Side-chain replacements in a minibinder against a DUF1508 domain-containing protein

A phenylalanine flanked by two lysines sits in the middle of the binding site on the target, a DUF1508 domain-containing protein. A 71-residue minibinder lays its third strand alongside the strand bearing this ring. Every structure and binding change described here is a computational prediction, not an experimental observation.

Target sequence: MASFVITKRFSGDYKFELTSRKGKTIFTSKAYELRMDCESDVEYVRSAFQTCSFVKFKTTGGKFFFRLVIGDVVMATSRKYTTELMVQKGIDEIVKYGSEAEILDFSNNDFKFED

Starting binder sequence: MSFLERIMYLIRKNRARMNKDGTVTIIISPAQSAMGLGEEDEGEEIVRINVILRDPRIREAFARFIREVNQ

Modelled complex:
């Protein structure tokens, strides 16, 4: 099952990602200044997969991705997929199983990476 | 500009249709590609947007709006 993963970026901002069991990122949140807002929005997103809007994009380079929107706010952006079928399958799996994702918080670590 | 306002703007400036499965497809002209929904995937130009609407009330509202825009 996929997992929500909260991390702190080198810049100091927080993010959450939905990550597959194989460790591949499915989508990445917007940036948060405060960890509590990031944590709160993980639960908000996890509870809203049945009602949110998924917006699919096709780029000029022929790749596909989606953005997850709740209300008027873009909450997350997916990785790029090579076909429309693959991006749609990703969305369908989130709608079916995403509410069961567990939450892993790694943001309490104080180390930083340069690039 | 809010997400809904950006989508409505794109529908007015481009070609859009409501699909039988309840999604909306917008075909972006080259002149409009800089007005994507995100701020930044930097240099990523968009040629097509598909909005998946799960709430029936929102779906119906968009269908009405598209009919009005298309005449």
């Amino acid at each position: 099952m996929a997992s929500f993963v909260i991390t702190k970026r080198f810049s100091g901002d927080y993010k959450f990602e939905l990550t597959s069991r194989k460790g591949k990122t499915i989508f990445t949140s917007k940036a948060y200044e405060l960890r509590m807002d990031c944590e709160s929005d993980v639960e908000y997103v996890r509870s809203a997969f049945q009602t949110c809007s998924f917006v699919k994009f096709k780029t000029t380079g022929g790749k596909f991705f989606f953005r997850l929107v709740i209300g008027d706010v873009v909450m997350a952006t997916s990785r790029k997929y090579t076909t429309e079928l693959m991006v749609q399958k990703g969305i369908d799996e989130i709608v079916k199983y995403g509410s069961e994702a567990e939450i892993l918080d790694f943001s309490n670590n104080d180390f930083k990476f340069e690039d | 500009m809010s997400f809904l306002e950006r989508i409505m703007y794109l529908i007015r400036k481009n070609r859009a249709r409501m699909n039988k499965d309840g999604t909306v497809t917008i075909i972006i002209s080259p002149a409009q590609s800089a007005m994507g929904l995100g701020e930044e995937d930097e240099g990523e130009e968009i040629v097509r947007i598909n909005v998946i609407l799960r709430d029936p009330r929102i779906r119906e509202a968009f269908a009405r709006f598209i009919r009005e825009v298309n005449q």

Each mutant is made from the best design so far, called the reference, and compared with it. Replacements are always in the binder.

The first mutant is F3I/I52S. F3, in the first helix, touches target V55, V69 and D72, while I52, in the third strand, pairs with the backbone of target F54 and rests against F54 and I91. The pair seems to hurt predicted binding severely, and no reliable bound arrangement emerges. Lost hydrophobic surface is a plausible cause, at either position or both.

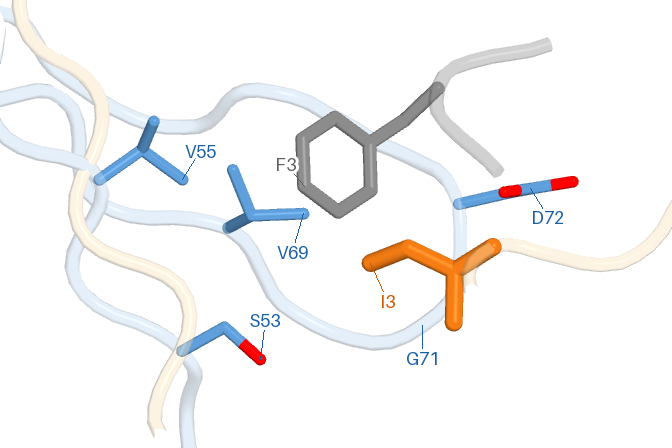
F3I laid onto the earlier design's pose near target S53, V55, V69, G71 and D72, with the old side chain gray, the new one orange and target residues blue. Dashes in these pictures mark polar contacts in a single prediction; the discussion ignores those that don't recur across predictions.

R48E reverses a charge on the third strand. R48 pairs with the backbone of target K58 and forms a salt bridge with target E84, but also lies against the positive K58 side chain. The replacement leaves the modelled hold tighter, and this mutant becomes the reference. E48 keeps only the backbone pairing, and binder I46 loses touch with target T59. Relief of repulsion from K58 probably outweighs the lost salt bridge.

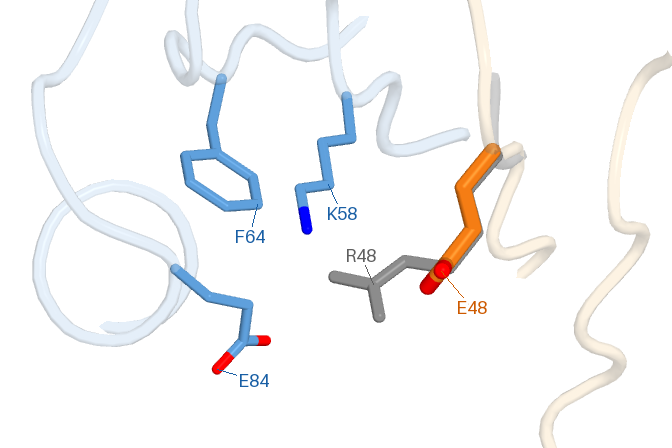
R48E beside target K58, F64 and E84.

I49Y changes the strand residue that rests on target F57. In the prediction, it appears to compromise binding badly. The binder can no longer be placed with confidence, which suggests that tyrosine is too bulky or too polar for the space isoleucine fills.

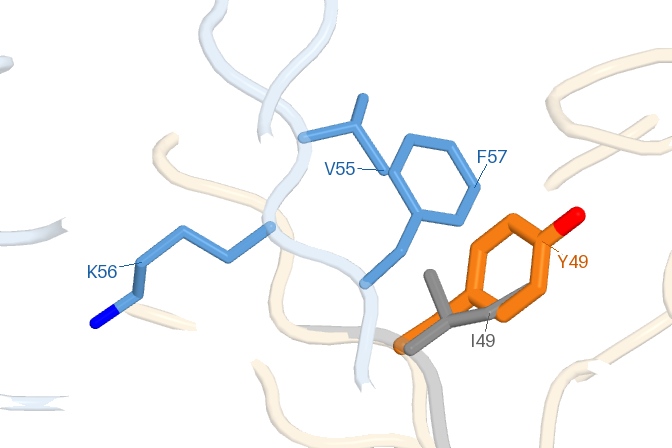
I49Y beside target V55, K56 and F57.

G36L/I49R alters the same contact with target F57, along with a loop glycine that has no steady partner. This mutant may well bind far less tightly than the reference, as modelled. No dependable complex forms. A long, charged arginine would plausibly suit the ring poorly, although G36L could share the blame.

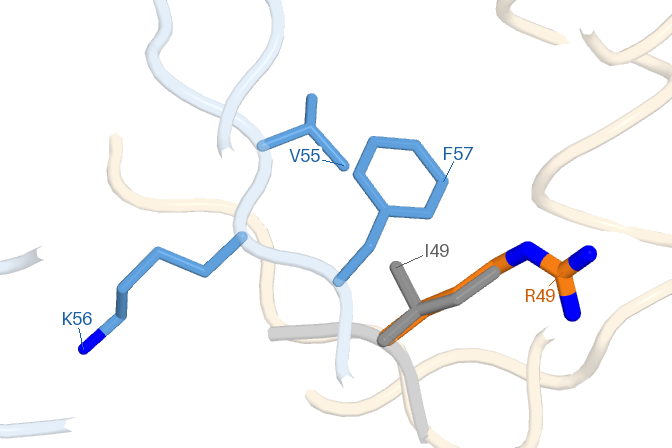
I49R beside target V55, K56 and F57.

G38D/E48R changes a loop glycine that grazes target R67 and restores arginine where E48 pairs with target K58. The combination likely disfavors complex formation in the model. D38 still only brushes R67, while R48 again lies against K58 and bridges to target E84. This fits the earlier inference that a positive charge beside K58 costs more than the bridge returns.

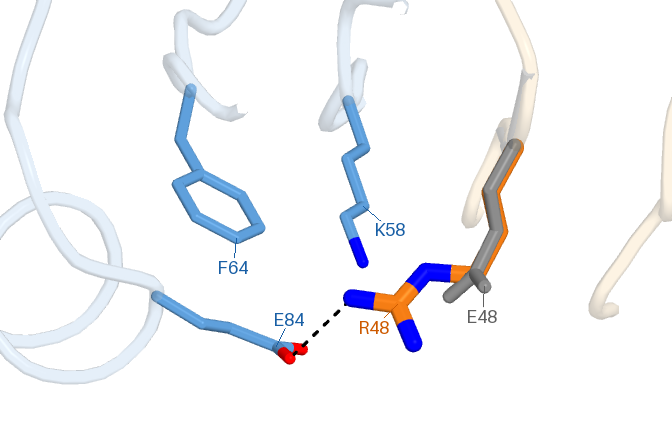
E48R beside target K58, F64 and E84.

In E40D/N50E, loop residue E40 starts out salt-bridged to target R67, and strand residue N50 lies against target K56 and pairs with its backbone. The replacements seem to hurt predicted binding. D40 moves to target F65 and K80, binder E42 also bridges to K80, and E50 gains a salt bridge to K56 but sits near the negative target E84. That repulsion or the lost R67 bridge may outweigh the new attractions.

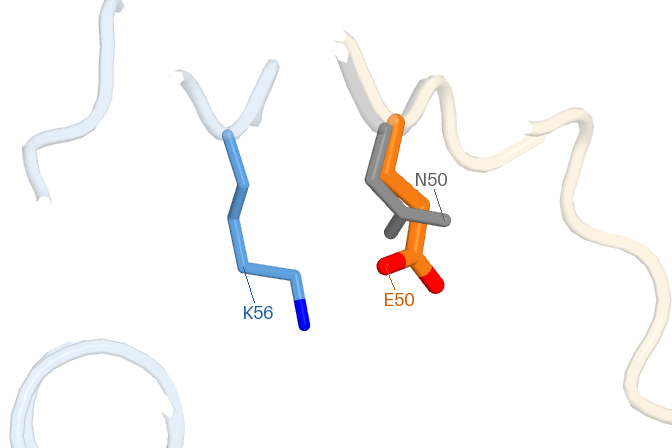
N50E beside target K56.

N50F puts an aromatic ring in place of the same asparagine next to target K56. It leaves the computed hold much looser, with no trustworthy placement of the binder. A large nonpolar ring is probably a poor match for the charged surroundings of target K56 and E84.

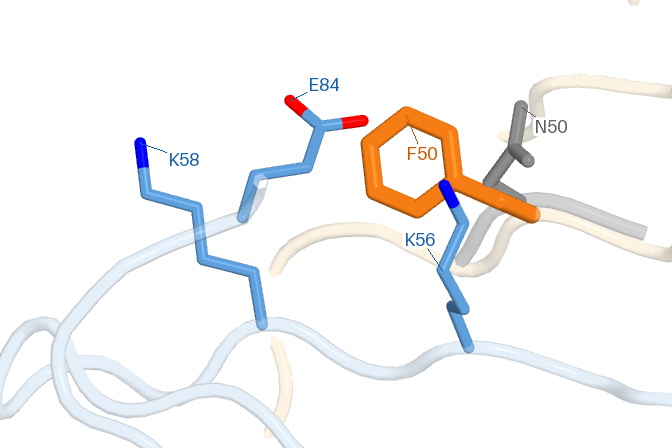
N50F beside target K56, K58 and E84.

E48D/R54P shortens the glutamate paired with target K58 and replaces loop residue R54, which touches target Q50 and hydrogen-bonds to the backbones of target F49 and C52. The pair appears to compromise predicted binding greatly, and no convincing complex remains. Proline restricts the backbone and cannot make arginine's hydrogen bonds, while aspartate is a poor strand former, so either could be responsible.

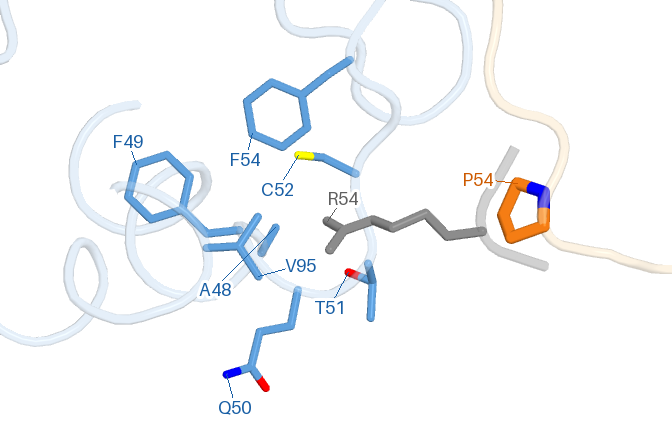
R54P beside target A48, F49, Q50, T51, C52, F54 and V95.

E45V/E48I exchanges two glutamates, which pair with the backbones of target T60 and K58, for branched hydrophobic residues. The mutant is predicted to bind far less tightly than the reference. Its position on the target is uncertain, but removing two negative charges beside a lysine-rich surface may be the cost.

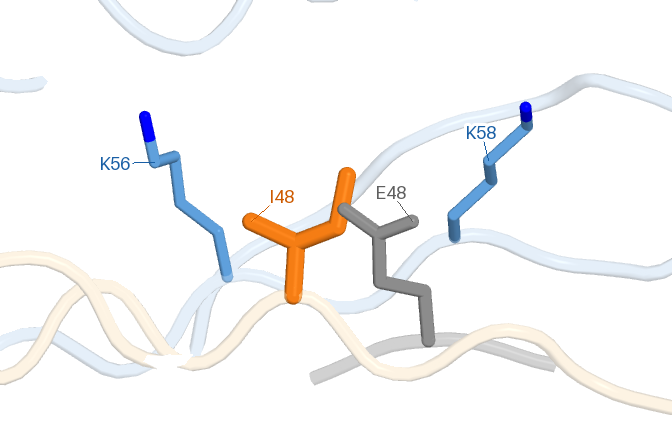
E48I laid onto the earlier design's pose near target K56 and K58.

F3N/E45H replaces the helix ring touching target V55, V69 and D72, and the loop glutamate paired with target T60. It likely disfavors modelled complex formation strongly. H45 preserves the pairing, but N3 touches only D72, and binder L37 loses a hydrogen bond to target R67. Uncovering the two valines is a reasonable explanation, though the effect of H45 cannot be separated out.

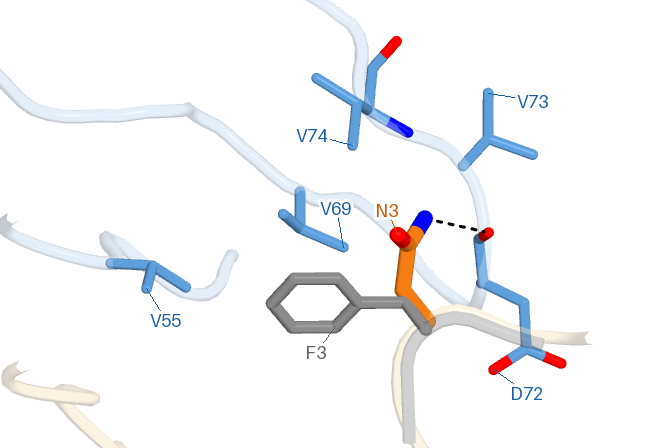
F3N beside target V55, V69, D72, V73 and V74.

F3Y/L4F changes that same ring and its helix neighbor L4, which has no steady target contact in the reference. The pair seems to help predicted binding greatly and joins R48E in the new reference. Y3 lies against target V69, D72 and V74, and F4 against V69 and D72. Farther off, binder I52 gains contact with target K56, and binder R54 with target V95. Two rings probably cover the valine patch more fully than one.

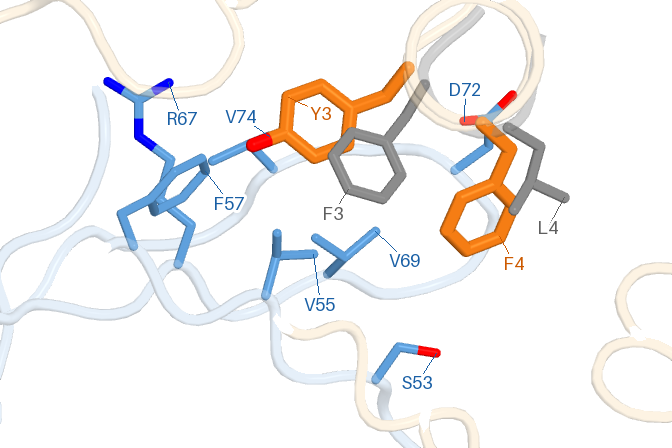
F3Y/L4F beside target S53, V55, F57, R67, V69, D72 and V74.

F4Y/E45D adds a hydroxyl to the ring on target V69 and D72 and shortens the glutamate paired with target T60. In the prediction it appears about neutral, so the reference stays. Y4 keeps its contacts and adds a hydrogen bond to target S53, and D45 keeps the pairing. An exposed hydrogen bond may gain little because it replaces bonds to water.

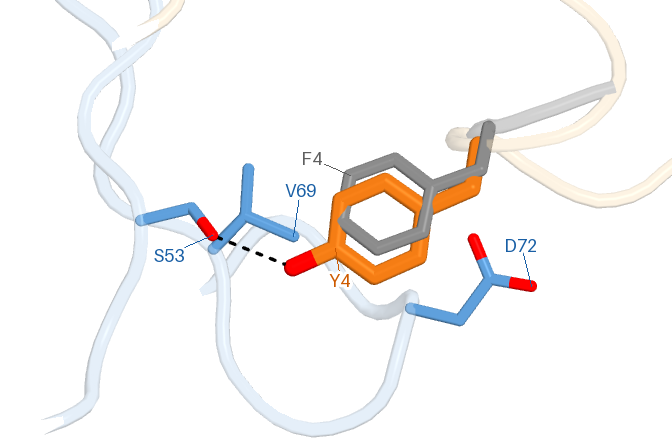
F4Y beside target S53, V69 and D72.

E45D/V51T combines the same shortening opposite target T60 with a change to V51, a strand residue resting on target V55. As computed, this mutant may well bind much less tightly. Both new residues keep the old contacts, but binder Y3 shifts from target V74 to V55, and binder F4 no longer nestles against target V69 and D72. Since E45D is tolerated in the previous mutant, suspicion falls on a polar threonine unsettling the hydrophobic cluster, although V51T is not tested alone.

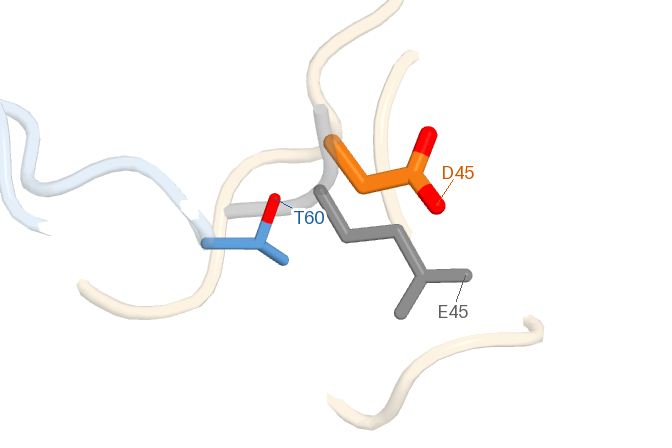
E45D beside target T60.

K20E/G38D alters two loop residues: K20 has no steady partner, and G38 skims target F57, F65 and R67. The pair likely leaves predicted complex formation about unaffected and is not kept. E20 makes no lasting contact and D38 only grazes R67, so neither charge seems engaged enough to matter.

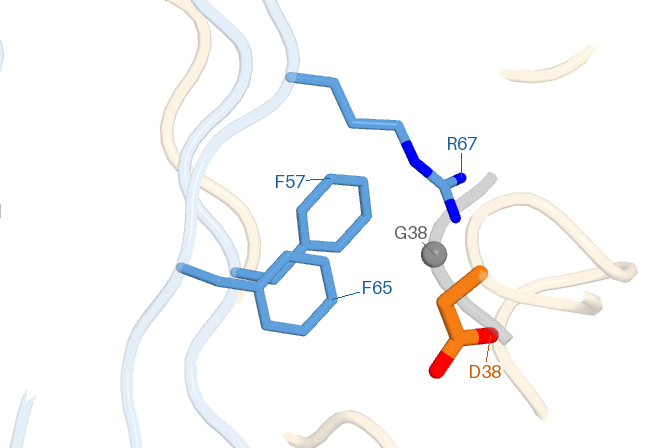
G38D beside target F57, F65 and R67.

Y3F removes the hydroxyl from the ring touching target V69, D72 and V74. This seems to hurt predicted binding. F3 keeps those contacts and adds target V55, but binder F4 slips off V69. The single replacement shows that tyrosine contributes in its own right, perhaps by positioning the two rings so that both reach the patch.

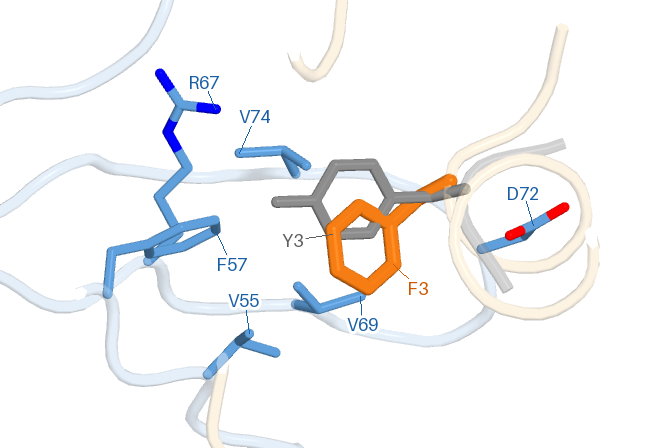
Y3F beside target V55, F57, R67, V69, D72 and V74.

G36E/V47T changes a loop glycine that brushes target R67 and a strand valine that pairs with target K58 and touches K58 and T60. It leaves the modelled hold looser. E36 merely grazes target F57, while T47 keeps the pairing and the T60 contact but trades packing against K58 for a hydrogen bond to its backbone. The nonpolar contact may be worth more, though losing glycine's flexibility could also matter.

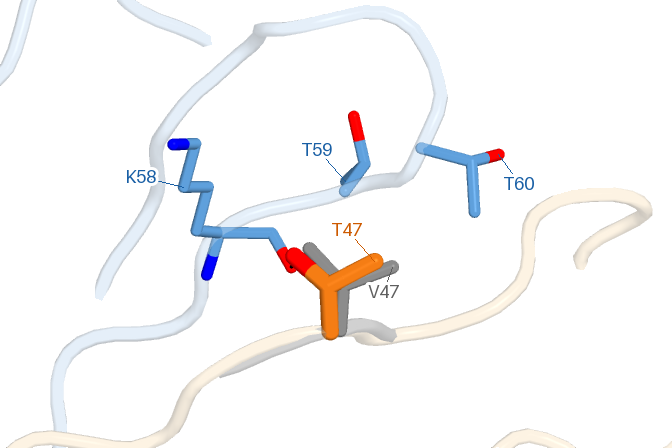
V47T beside target K58, T59 and T60.

N50Q/R54M lengthens the amide beside target K56 and replaces the arginine that touches target Q50 and V95 and bonds to the backbones of target F49, Q50 and C52. The pair appears to boost predicted binding and becomes the reference. The binder's Q50 adds a hydrogen bond to K56. M54 settles against target Q50, T51, C52, F54 and V95 and pairs with the C52 backbone, while some contacts elsewhere lapse, including binder V51 on target V55. Glutamine's reach, methionine's nonpolar fit or both could explain the gain.

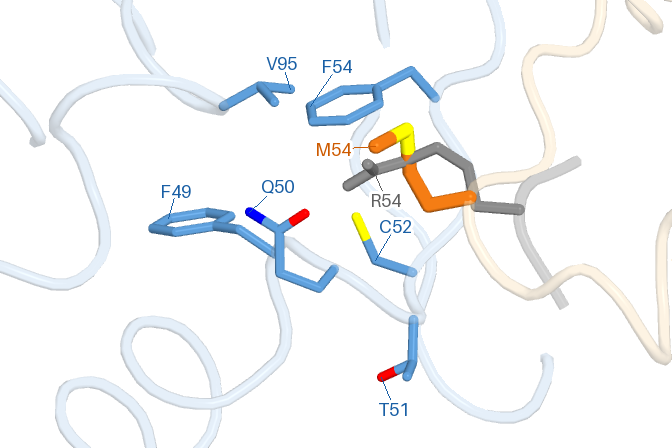
R54M beside target F49, Q50, T51, C52, F54 and V95.

The best design overall carries F3Y/L4F/R48E/N50Q/R54M. It is predicted to bind far better than the start, with a confidently modelled interface.

Final binder sequence: MSYFERIMYLIRKNRARMNKDGTVTIIISPAQSAMGLGEEDEGEEIVEIQVILMDPRIREAFARFIREVNQ

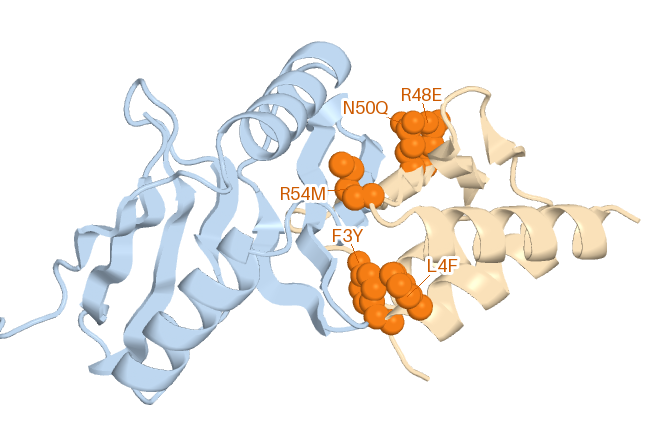
The final complex, with the target pale blue, the binder pale orange and side chains that differ from the start as orange spheres.

The predictions favor a binder whose residues 45 to 52 pair with the target backbone from T60 to F54. Along that stretch they prefer branched hydrophobic residues at 47, 49, 51 and 52, with the clearest evidence for isoleucine at 49 against target F57. They favor glutamate at 48 beside target K58 and a neutral amide at 50 beside target K56. At the edges, tyrosine at 3 and an aromatic ring at 4 cover the patch around target V69, and methionine at 54, tested only together with glutamine at 50, fits against target F54 and V95.

The predictions argue against arginine at binder position 48 and bulky rings at 49 or 50. Less directly, since these come in pairs, they discourage smaller residues at 3, charges at 49 or 50, polar replacements for the strand's hydrophobic residues, proline at 54, and removing the acids at both 45 and 48.